# Reshaping an antibody Fv against an ester cyclase

The binder covered a patch of a Caldilineaceae ester cyclase where helices, strands and loops met. Its light chain laid a long CDR-L1 against aromatic helical side chains and an exposed strand, while its heavy chain gripped neighbouring loops beside an arginine.

Target: MSIERTRTVMNRYWSADHGDVSMLADDVVFTLMPTGQESHGPEAVLNTLNEFYRAAFDAGVEPRMTIFDDGHAVFEGTFVGRHVGEFAGIPATGKTVHVPICIIYDVEDEQIKRARVYFELPVLMQQLTATTLPV

Starting Fv: VH: EVQLVESGGGLVKPGGSLKLSCAASGFTFSDEWMSWVRQSPEKRLEWVAEVLPDGVNTYYPDTLTGRFTISRDNAKNTLYLEMTSLRSEDTAMYYCASGKGGFDYWGQGTLVTVSA VL: DIVMTQSPSSLAVSVGEKVTMSCRSSQSFVFPFGPGNPVAWFQQKPGQSPKMLIYWVSKRHSGVPDRFTGSGSGTDFTLTISSVQAEDLAVYYCKQSLVPITFGGGTKLEIK

Predicted starting complex, target first:
């Protein structure tokens, strides 16, 4: 996979509607690195994404940087959203969260084969449970 | 049919206080996120306060924190806004709105005029 | 606070014409897989309360005619009316839903 072909696959993925998962490999695995949770296959990946971006949080990502190499991509940004549904046993609070994220993608045969999602879960949990103004 | 009916507006002097009410019907009030939104004479919309269904989680813009208090009585299907230390810039039409930050439904508004 | 900037402040068109108005946010939000950030559009007819037209950038609220279309990503969002009708005379507001919730300054649509 060339850098330019990797960039094309990733730009298509990042701009796609949630319903278009054609760039995900049939055996794709997304791993939530703080917990070790794996989502296997495009349907499971889509369900996980909908959980974070629509069901538990009404959220998007503020991009900071992308890096491309032959068959690999890195996305760095901030997960930004409102806590609108149950997450980790915590009912909706309405709090706005800002959580730095970094995602490493492996791309083979014009498809995403793996993603490893890094963030600090304690940072998210502190923002959901804090009762005082940030200092 | 969803209905939101605001009341309690009027003329008040600077530094004064006022409590607005919003009577809700046509939906399960205790399940809904509720907000107050105001519209200035210049037609600018400004979010004022939000309360979640539990009546505990409340949110305000920083400029209004400490002066305005949102509350709800789920048994009476009623939303409240208590305003204190009123200023001329608080003159606006105050709307009650429902929905998770979406403001799917709005009342007709109640006018608050702060003038010497 | 996220500032929502609308343009133009007003415009006038004839019935049947296409209208496009814009809303720009001071903070970029990209849902990496399409619309999903918390941008909504409201219509306020003269003497009425605002009514929701569009939520999640592009989803029409119940009962909203197909001629209303929302689009955009990142910082730039648009509301398009494909064939303006006389009843579309209103002020249109965009809004983002992160706390503190903020509205754009509005675009006044007049019918010639």
């Amino acid at each position: 996979m060339s850098i330019e072909r990797t960039r094309t696959v990733m730009n298509r993925y990042w701009s796609a509607d949630h319903g278009d998962v054609s760039m995900l490999a049939d055996d794709v695995v997304f791993t939530l690195m703080p917990t070790g949770q794996e989502s296997h296959g495009p349907e499971a990946v889509l369900n996980t994404l909908n959980e974070f971006y629509r069901a538990a949080f009404d959220a998007g990502v503020e991009p900071r940087m992308t890096i491309f190499d032959d068959g690999h991509a890195v996305f760095e940004g901030t997960f930004v959203g409102r806590h609108v549904g149950e997450f980790a046993g915590i009912p909706a609070t309405g709090k706005t969260v800002h959580v730095p994220i970094c995602i490493i993608y492996d791309v083979e045969d014009e498809q995403i084969k793996r993603a490893r999602v890094y963030f600090e879960l304690p940072v998210l949990m502190q923002q959901l449970t804090a009762t005082t103004l940030p200092v | 049919e969803v209905q939101l009916v605001e009341s309690g507006g009027g003329l008040v002097k600077p530094g004064g206080s006022l409590k607005l009410s919003c009577a809700a019907s046509g939906f399960t009030f205790s399940d809904e996120w509720m907000s107050w939104v105001r519209q200035s004479p210049e037609k600018r919309l400004e979010w004022v306060a939000e309360v979640l269904p539990d009546g505990v989680n409340t949110y305000y813009p920083d400029t209004l924190t400490g002066r305005f208090t949102i509350s709800r009585d789920n048994a009476k299907n009623t939303l409240y806004l208590e305003m204190t230390s009123l200023r001329s810039e608080d003159t606006a039409m105050y709307y009650c709105a429902s929905g998770k930050g979406g403001f799917d439904y709005w009342g007709q508004g109640t006018l608050v005029t702060v003038s010497a | 606070d996220i500032v929502m900037t609308q343009s133009p402040s007003s415009l006038a068109v004839s019935v049947g014409e296409k209208v496009t108005m814009s809303c720009r946010s001071s903070q970029s939000f990209v849902f990496p897989f399409g619309p999903g950030n918390p941008v909504a559009w409201f219509q306020q007819k003269p003497g009425q309360s605002p009514k929701m037209l569009i939520y999640w950038v592009s989803k029409r609220h119940s009962g909203v005619p197909d001629r209303f279309t929302g689009s955009g990503s990142g910082t730039d969002f648009t509301l398009t009316i494909s064939s303006v009708q006389a009843e579309d005379l209103a002020v249109y507001y965009c809004k983002q839903s992160l706390v503190p919730i903020t509205f754009g300054g509005g675009t006044k649509l007049e019918i010639k």

All structures and outcomes here were computed, so experiments could tell a different story. Numbering runs sequentially along each chain. Binder residues are labelled heavy or light, and all others belong to the target. Each mutant was compared with the working design, the best up to that point.

1. Light p.Phe29Met/p.Phe31Ile was expected to reduce affinity sharply. In CDR-L1, light Phe29 had rested on Val80 and light Phe31 on Tyr53 and Arg54. The mutant could not be placed reliably. Both replacements stayed hydrophobic, suggesting that shape mattered in at least one position.

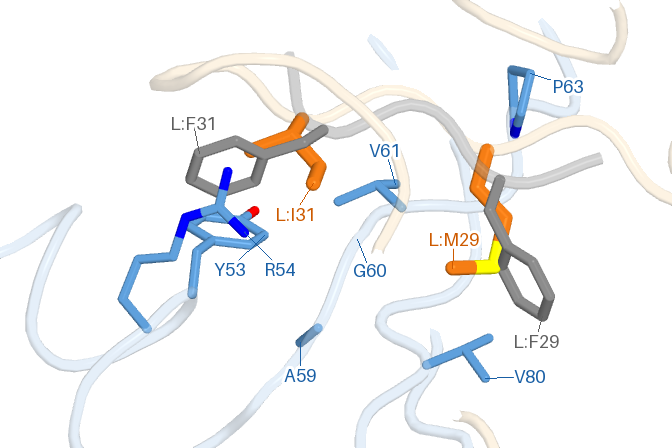
Light p.Phe29Met/p.Phe31Ile near target Tyr53, Arg54 and Val80, with old side chains gray, new ones orange and target residues blue. Each close-up shows one of several predicted models, with close polar atoms joined by dashes; the description keeps to bonds found in a majority of the models.

2. Light p.Phe31Asn/p.Pro35Leu ranked better and became the working design. Light Asn31 still met Tyr53, so a ring was not essential there. Light Pro35 had touched Asp17 and hydrogen-bonded to Arg54 through its backbone; leucine instead lay against Leu49 and Tyr53, plausibly better company for a nonpolar side chain. Nearby, light Val30 and Pro32 gained Phe75, while light Gly34 lost its backbone bond to Ala16.

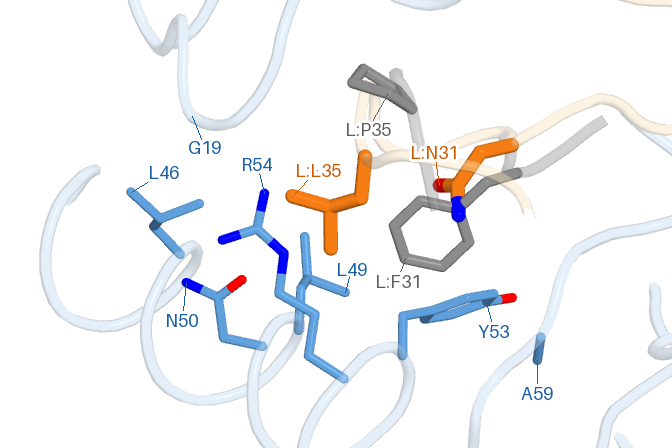
Light p.Phe31Asn/p.Pro35Leu near target Leu49, Tyr53 and Arg54, with the old binder laid onto the new pose.

3. Light p.Phe33His/p.Gly34Ile/p.Gly36Tyr came out far behind in the prediction. Light Phe33 had nestled among Phe30, Leu49, Tyr53, Ile103 and Val117, whereas the more polar histidine reached only Tyr13 and Leu49. Light Ile34 gained helix contacts but lacked glycine's backbone bond to His18, and light Tyr36 covered Asp58 through Gly60. The added bulk apparently could not make up for the disturbed loop.

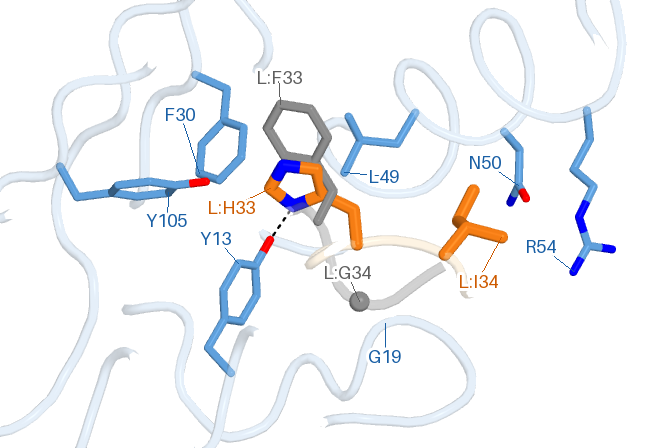
Light p.Phe33His/p.Gly34Ile near target Tyr13, Phe30, Leu49 and Arg54.

4. Heavy p.Asn57Gln/p.Thr58Lys with light p.Val99Leu was expected to enhance affinity, and all three were kept. In CDR-H2, the longer heavy Gln57 settled against Thr93, which asparagine had only grazed; heavy position 58 made no lasting contact either way. In CDR-L3, light Leu99 preserved valine's contact with Arg82 and backbone bond to Thr96. Light Leu35 also gained a backbone bond to Arg54, though heavy Tyr59 lost one to Lys95. No single replacement could be credited.

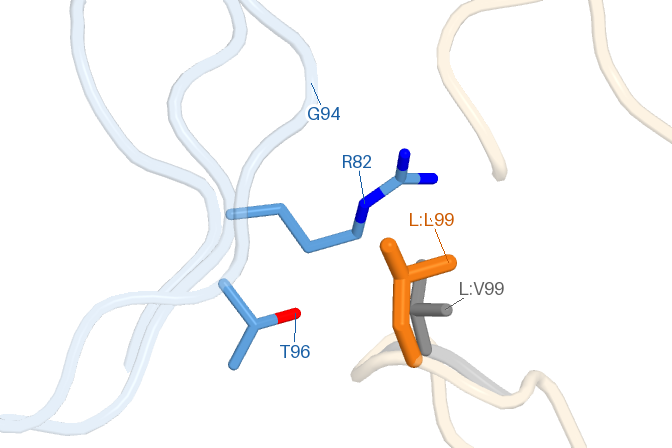
Light p.Val99Leu beside target Arg82, Gly94 and Thr96.

5. Heavy p.Gly101Asp with light p.Leu98Asn ranked much worse. Light Leu98 had covered Val80 and Gly81, while heavy Gly101 in CDR-H3 had no regular partner. No dependable binding mode emerged. An amide may have suited that nonpolar spot poorly, or the aspartate may have disturbed its own loop.

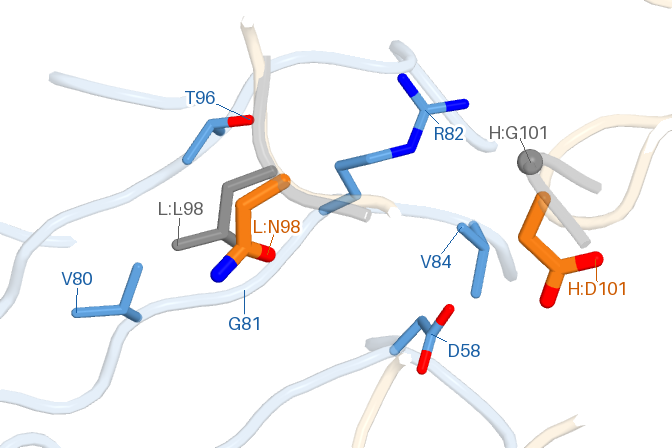
Heavy p.Gly101Asp and light p.Leu98Asn with target Val80, Gly81, Arg82 and Val84.

6. Heavy p.Glu50Gly/p.Gly101Tyr with light p.Leu99His was expected to hurt badly. Heavy Glu50 had formed a salt bridge with Arg82, and light Leu99 had leaned on the same arginine. The mutant's position was uncertain, but glycine could offer no counter-charge, and changing both partners of Arg82 was a plausible cause. The tyrosine's effect could not be separated.

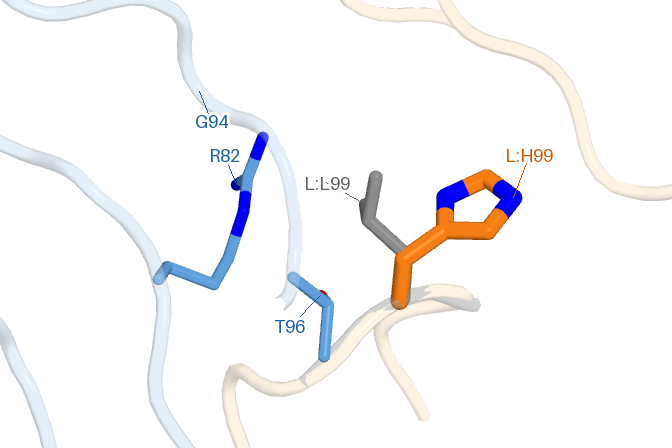
Light p.Leu99His near target Arg82 and Thr96, with the mutant laid onto the earlier design's pose.

7. For light p.Ser58Asp/p.Leu99Gly, the prediction was a large drop in affinity. Light Ser58 in CDR-L2 had hydrogen-bonded to Asp17 and His18; aspartate put a negative charge next to Asp17. Light Gly99, lacking a side chain, hardly reached Arg82 or Thr96. Repulsion and lost packing probably both contributed.

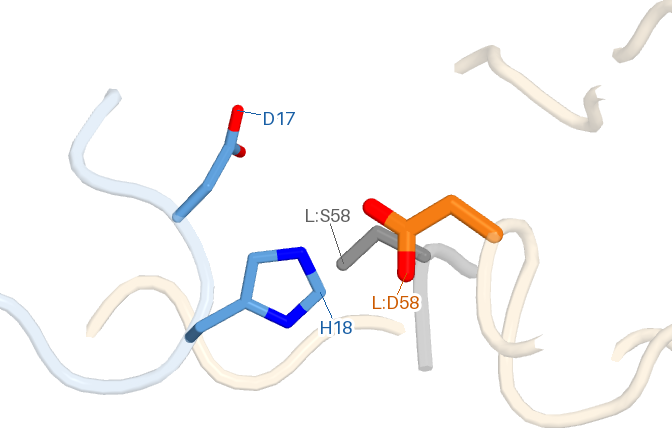
Light p.Ser58Asp beside target Asp17 and His18.

8. Heavy p.Gln57Asn with light p.Val30Ile/p.Leu99Glu came out behind. Back as asparagine, heavy position 57 only skimmed Thr93. Light Ile30 held its backbone bond to Val61 but traded Phe75 for Trp14. Light Glu99 might have seemed a natural partner for Arg82, yet it hydrogen-bonded to His98 and gave up leucine's contacts with Arg82 and Thr96.

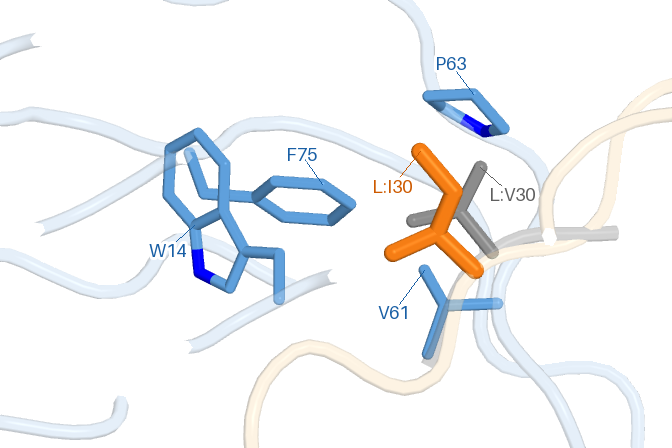
Light p.Val30Ile among target Trp14, Val61, Pro63 and Phe75.

9. Light p.Leu35Phe/p.Pro38Gly was expected to reduce affinity. Light Phe35 added His18, Leu46 and Asn50 to leucine's contacts with Leu49 and Tyr53, but lacked its backbone bond to Arg54. Light Gly38 lost proline's contact with Ala59 and presumably loosened the loop. Backbone bonds from light Pro32 to Trp14 and light Leu99 to Thr96 disappeared too, perhaps outweighing the ring's wider reach.

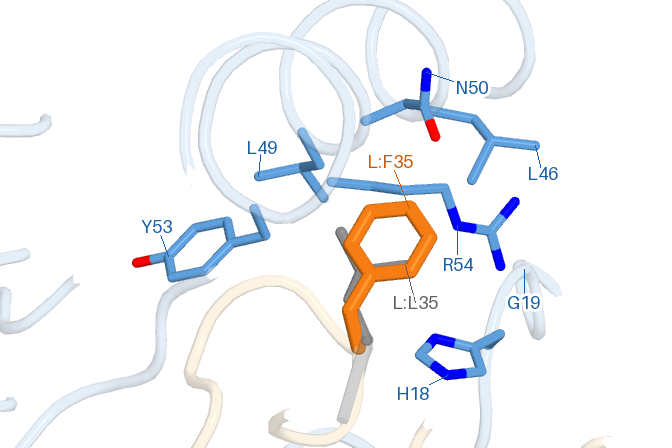
Light p.Leu35Phe against target His18, Leu46, Leu49, Tyr53 and Arg54.

10. Light p.Pro32Ser/p.Pro38Lys ranked worse. Light Pro32 had sat against Val61, Phe75 and Ile103, with backbone bonds to Trp14 and Tyr105; serine merely brushed His18. Light Lys38 made little contact with Ala59, and light Gln27, Ser28 and Val30 lost packing as well. The prolines may have supplied both nonpolar surface and a firm loop shape.

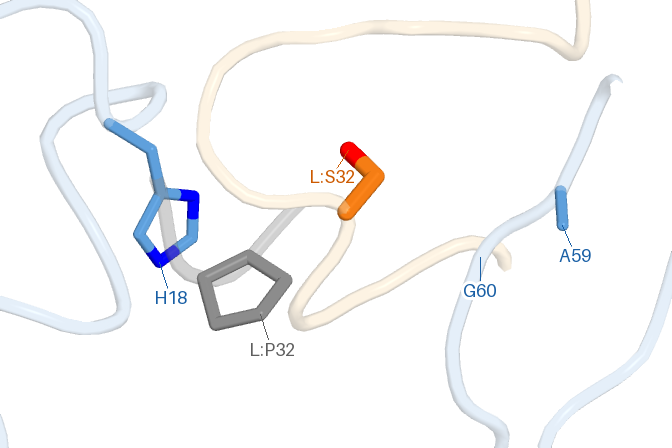
Light p.Pro32Ser near target His18, Ala59 and Gly60, with the old binder laid onto the new pose.

11. Heavy p.Glu50Val/p.Tyr59Ala fell far behind in the prediction. Valine could not replace the salt bridge from heavy Glu50 to Arg82. Alanine lacked the ring with which heavy Tyr59 had covered Gly94 and the hydroxyl that could bond to the Thr93 backbone. With both anchors removed, the complex could not be modelled with confidence.

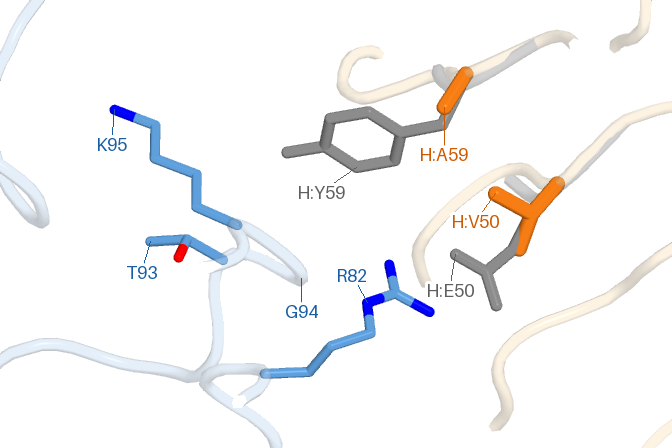
Heavy p.Glu50Val/p.Tyr59Ala near target Arg82, Thr93 and Gly94, with the mutant laid onto the earlier design's pose.

12. Heavy p.Leu52Met with light p.Phe33Leu was expected to hurt substantially. Heavy Leu52 in CDR-H2 had lain on Thr93 and Gly94, and light Phe33 in a hydrophobic pocket including Tyr13, Phe30 and Leu49. The mutant yielded no trustworthy arrangement. Leucine may have underfilled the pocket, though the more flexible methionine could also have mattered.

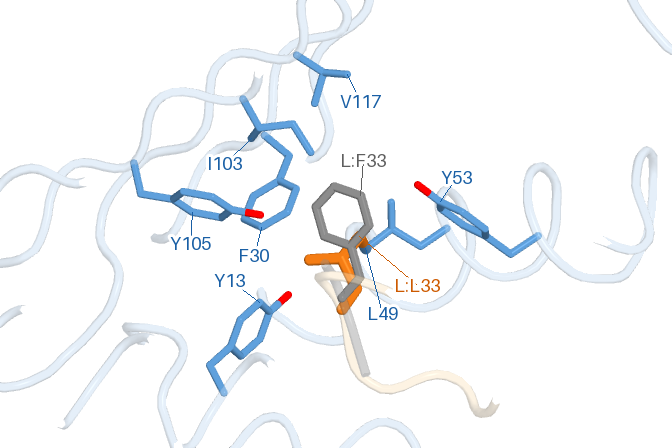
Light p.Phe33Leu among target Tyr13, Phe30, Leu49, Tyr53 and Ile103.

13. Light p.Asn37Gly/p.Val57Ala was expected to help and was carried forward. Light position 37 only grazed the strand around Ala59 before and after, and light position 57 in CDR-L2 had no consistent contact. Their neighbours shifted instead: light Gln27 gained a hydrogen bond to Glu62, light Ser28 moved from Pro63 to Glu62, and light Phe29 reached Gly60, while light Pro32 left Trp14 and Val61. The smaller residues may have let CDR-L1 settle differently.

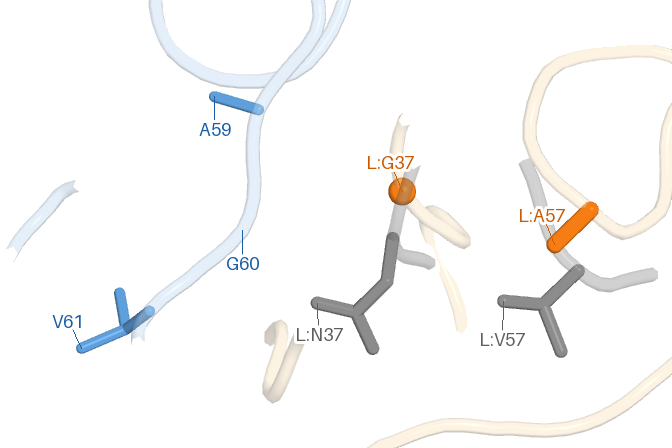
Light p.Asn37Gly/p.Val57Ala with target Ala59, Gly60 and Val61.

14. Heavy p.Leu52Val with light p.Gly34Ala ranked far worse. The shorter heavy Val52 lost Gly94 and scarcely met Thr93, while heavy Trp33 shifted from Val84 toward Ala92 and Thr93. Light Ala34 touched Tyr13 and Ala16, but its backbone bond switched from Ala16 to Gly19, and the new Glu62 contacts vanished. Small changes seemed to have displaced both chains.

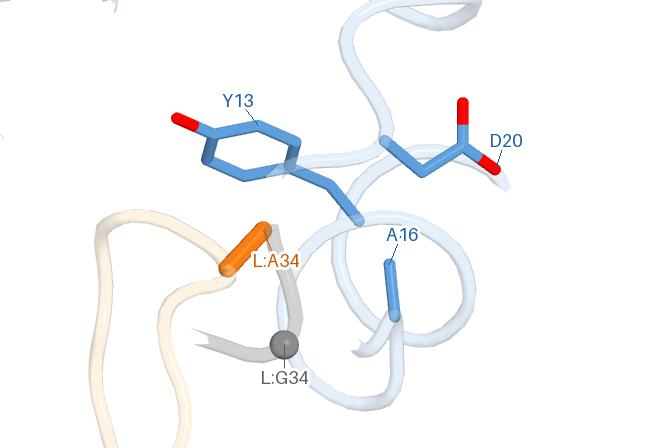
Light p.Gly34Ala near target Tyr13, Ala16 and Asp20, with the old binder laid onto the new pose.

15. With heavy p.Glu50Tyr and light p.Pro32Ile, affinity was expected to fall steeply. Heavy Glu50 had still paired with Arg82, and light Pro32 had by then settled against Tyr13, Leu49 and Tyr53. The model found no convincing fit. Tyrosine lacked the charge and isoleucine the backbone constraint, and either loss could have been responsible.

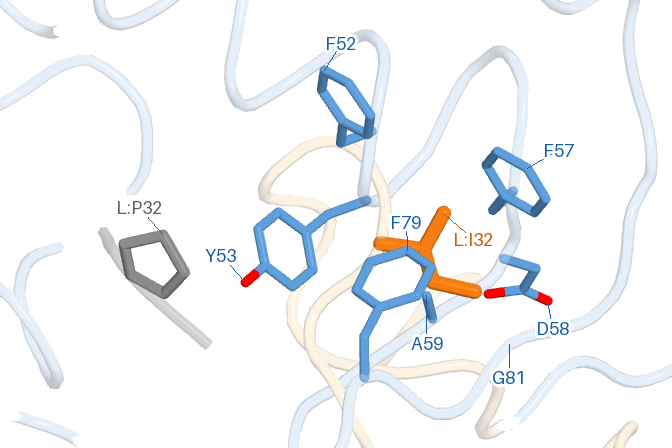
Light p.Pro32Ile near target Phe52, Tyr53 and Phe57, with the mutant laid onto the earlier design's pose.

16. Heavy p.Leu52Thr with light p.Leu98Ser also came out far behind. Heavy Leu52 had covered Thr93 and Gly94, while light Leu98 had spanned Val80, Gly81, Arg82 and Thr96. The mutant's placement was unresolved, but the shorter, polar side chains probably left both surfaces poorly covered.

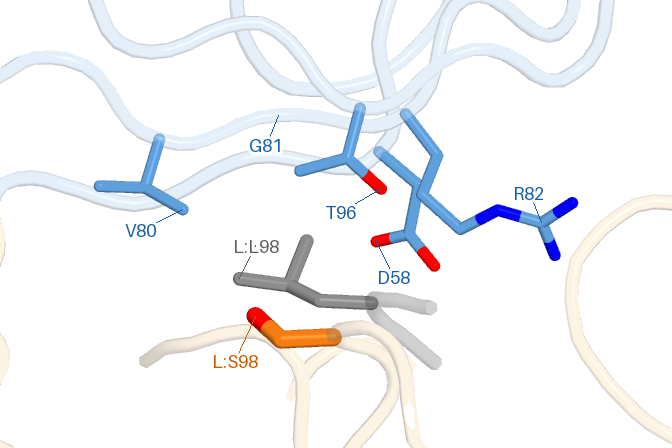
Light p.Leu98Ser beside target Val80, Gly81, Arg82 and Thr96.

17. Light p.Leu35Val/p.Ser58Arg was expected to hurt. Light Leu35 had touched His18, Leu49, Tyr53 and Arg54, with a backbone bond to the last; valine retained only Tyr53. Light Arg58 reached further than serine, contacting Asp17 and bonding to the Ala16 backbone. That apparently did not offset the lost helix packing and weakened hold on Glu62.

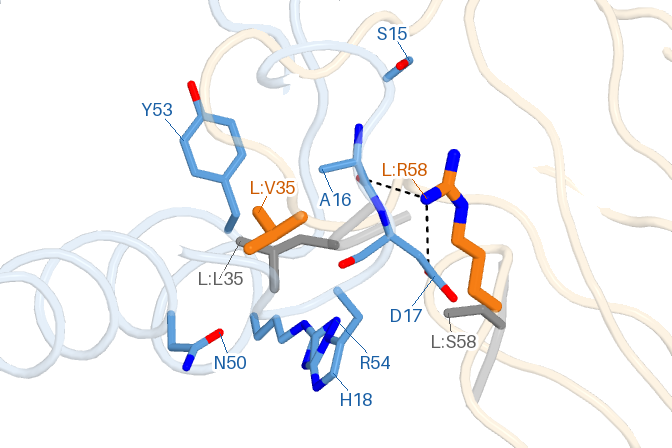
Light p.Leu35Val/p.Ser58Arg near target Ala16, Asp17, Tyr53 and Arg54.

The best design overall was mutant 13, which ranked far better than the start and had a confidently predicted interface. It carried heavy p.Asn57Gln/p.Thr58Lys and light p.Phe31Asn/p.Pro35Leu/p.Asn37Gly/p.Val57Ala/p.Val99Leu.

Final Fv: VH: EVQLVESGGGLVKPGGSLKLSCAASGFTFSDEWMSWVRQSPEKRLEWVAEVLPDGVQKYYPDTLTGRFTISRDNAKNTLYLEMTSLRSEDTAMYYCASGKGGFDYWGQGTLVTVSA VL: DIVMTQSPSSLAVSVGEKVTMSCRSSQSFVNPFGLGGPVAWFQQKPGQSPKMLIYWASKRHSGVPDRFTGSGSGTDFTLTISSVQAEDLAVYYCKQSLLPITFGGGTKLEIK

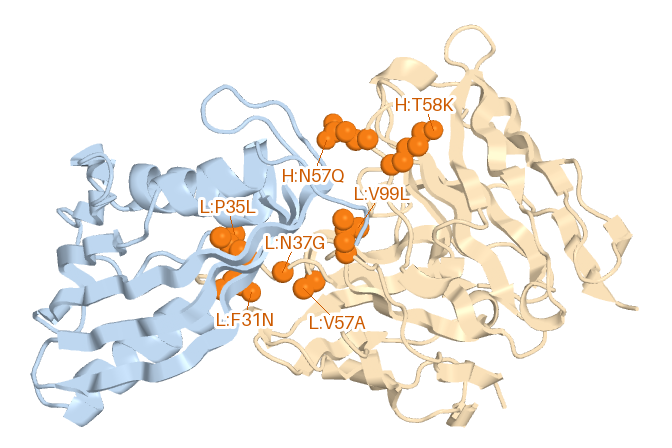
The whole final complex, with the target pale blue, the binder pale orange and side chains that differ from the start as orange spheres.

What did this target want? Every mutant combined replacements, so the preferences at single positions remained inferences. Against the helices, the predictions favored light Pro32, an aromatic light Phe33 near Tyr13 and Leu49, an unencumbered light Gly34, and leucine at light 35 over proline, valine or phenylalanine. Along the strand, they favored light Gln27 bonding to Glu62, light Val30 pairing with the Val61 backbone, and light Pro38 on Ala59, with small residues at light 37 and 57.

Around Arg82, they favored an acidic heavy Glu50 and aliphatic leucines at light 98 and 99. Heavy Leu52, Gln57 and Tyr59 covered Thr93 and Gly94, while heavy Trp33 and Lys100, never varied, held Val84. The predictions argued against removing the salt bridge, placing an acid beside Asp17, making the contacting leucines shorter or polar, and replacing the CDR-L1 prolines at light 32 and 38.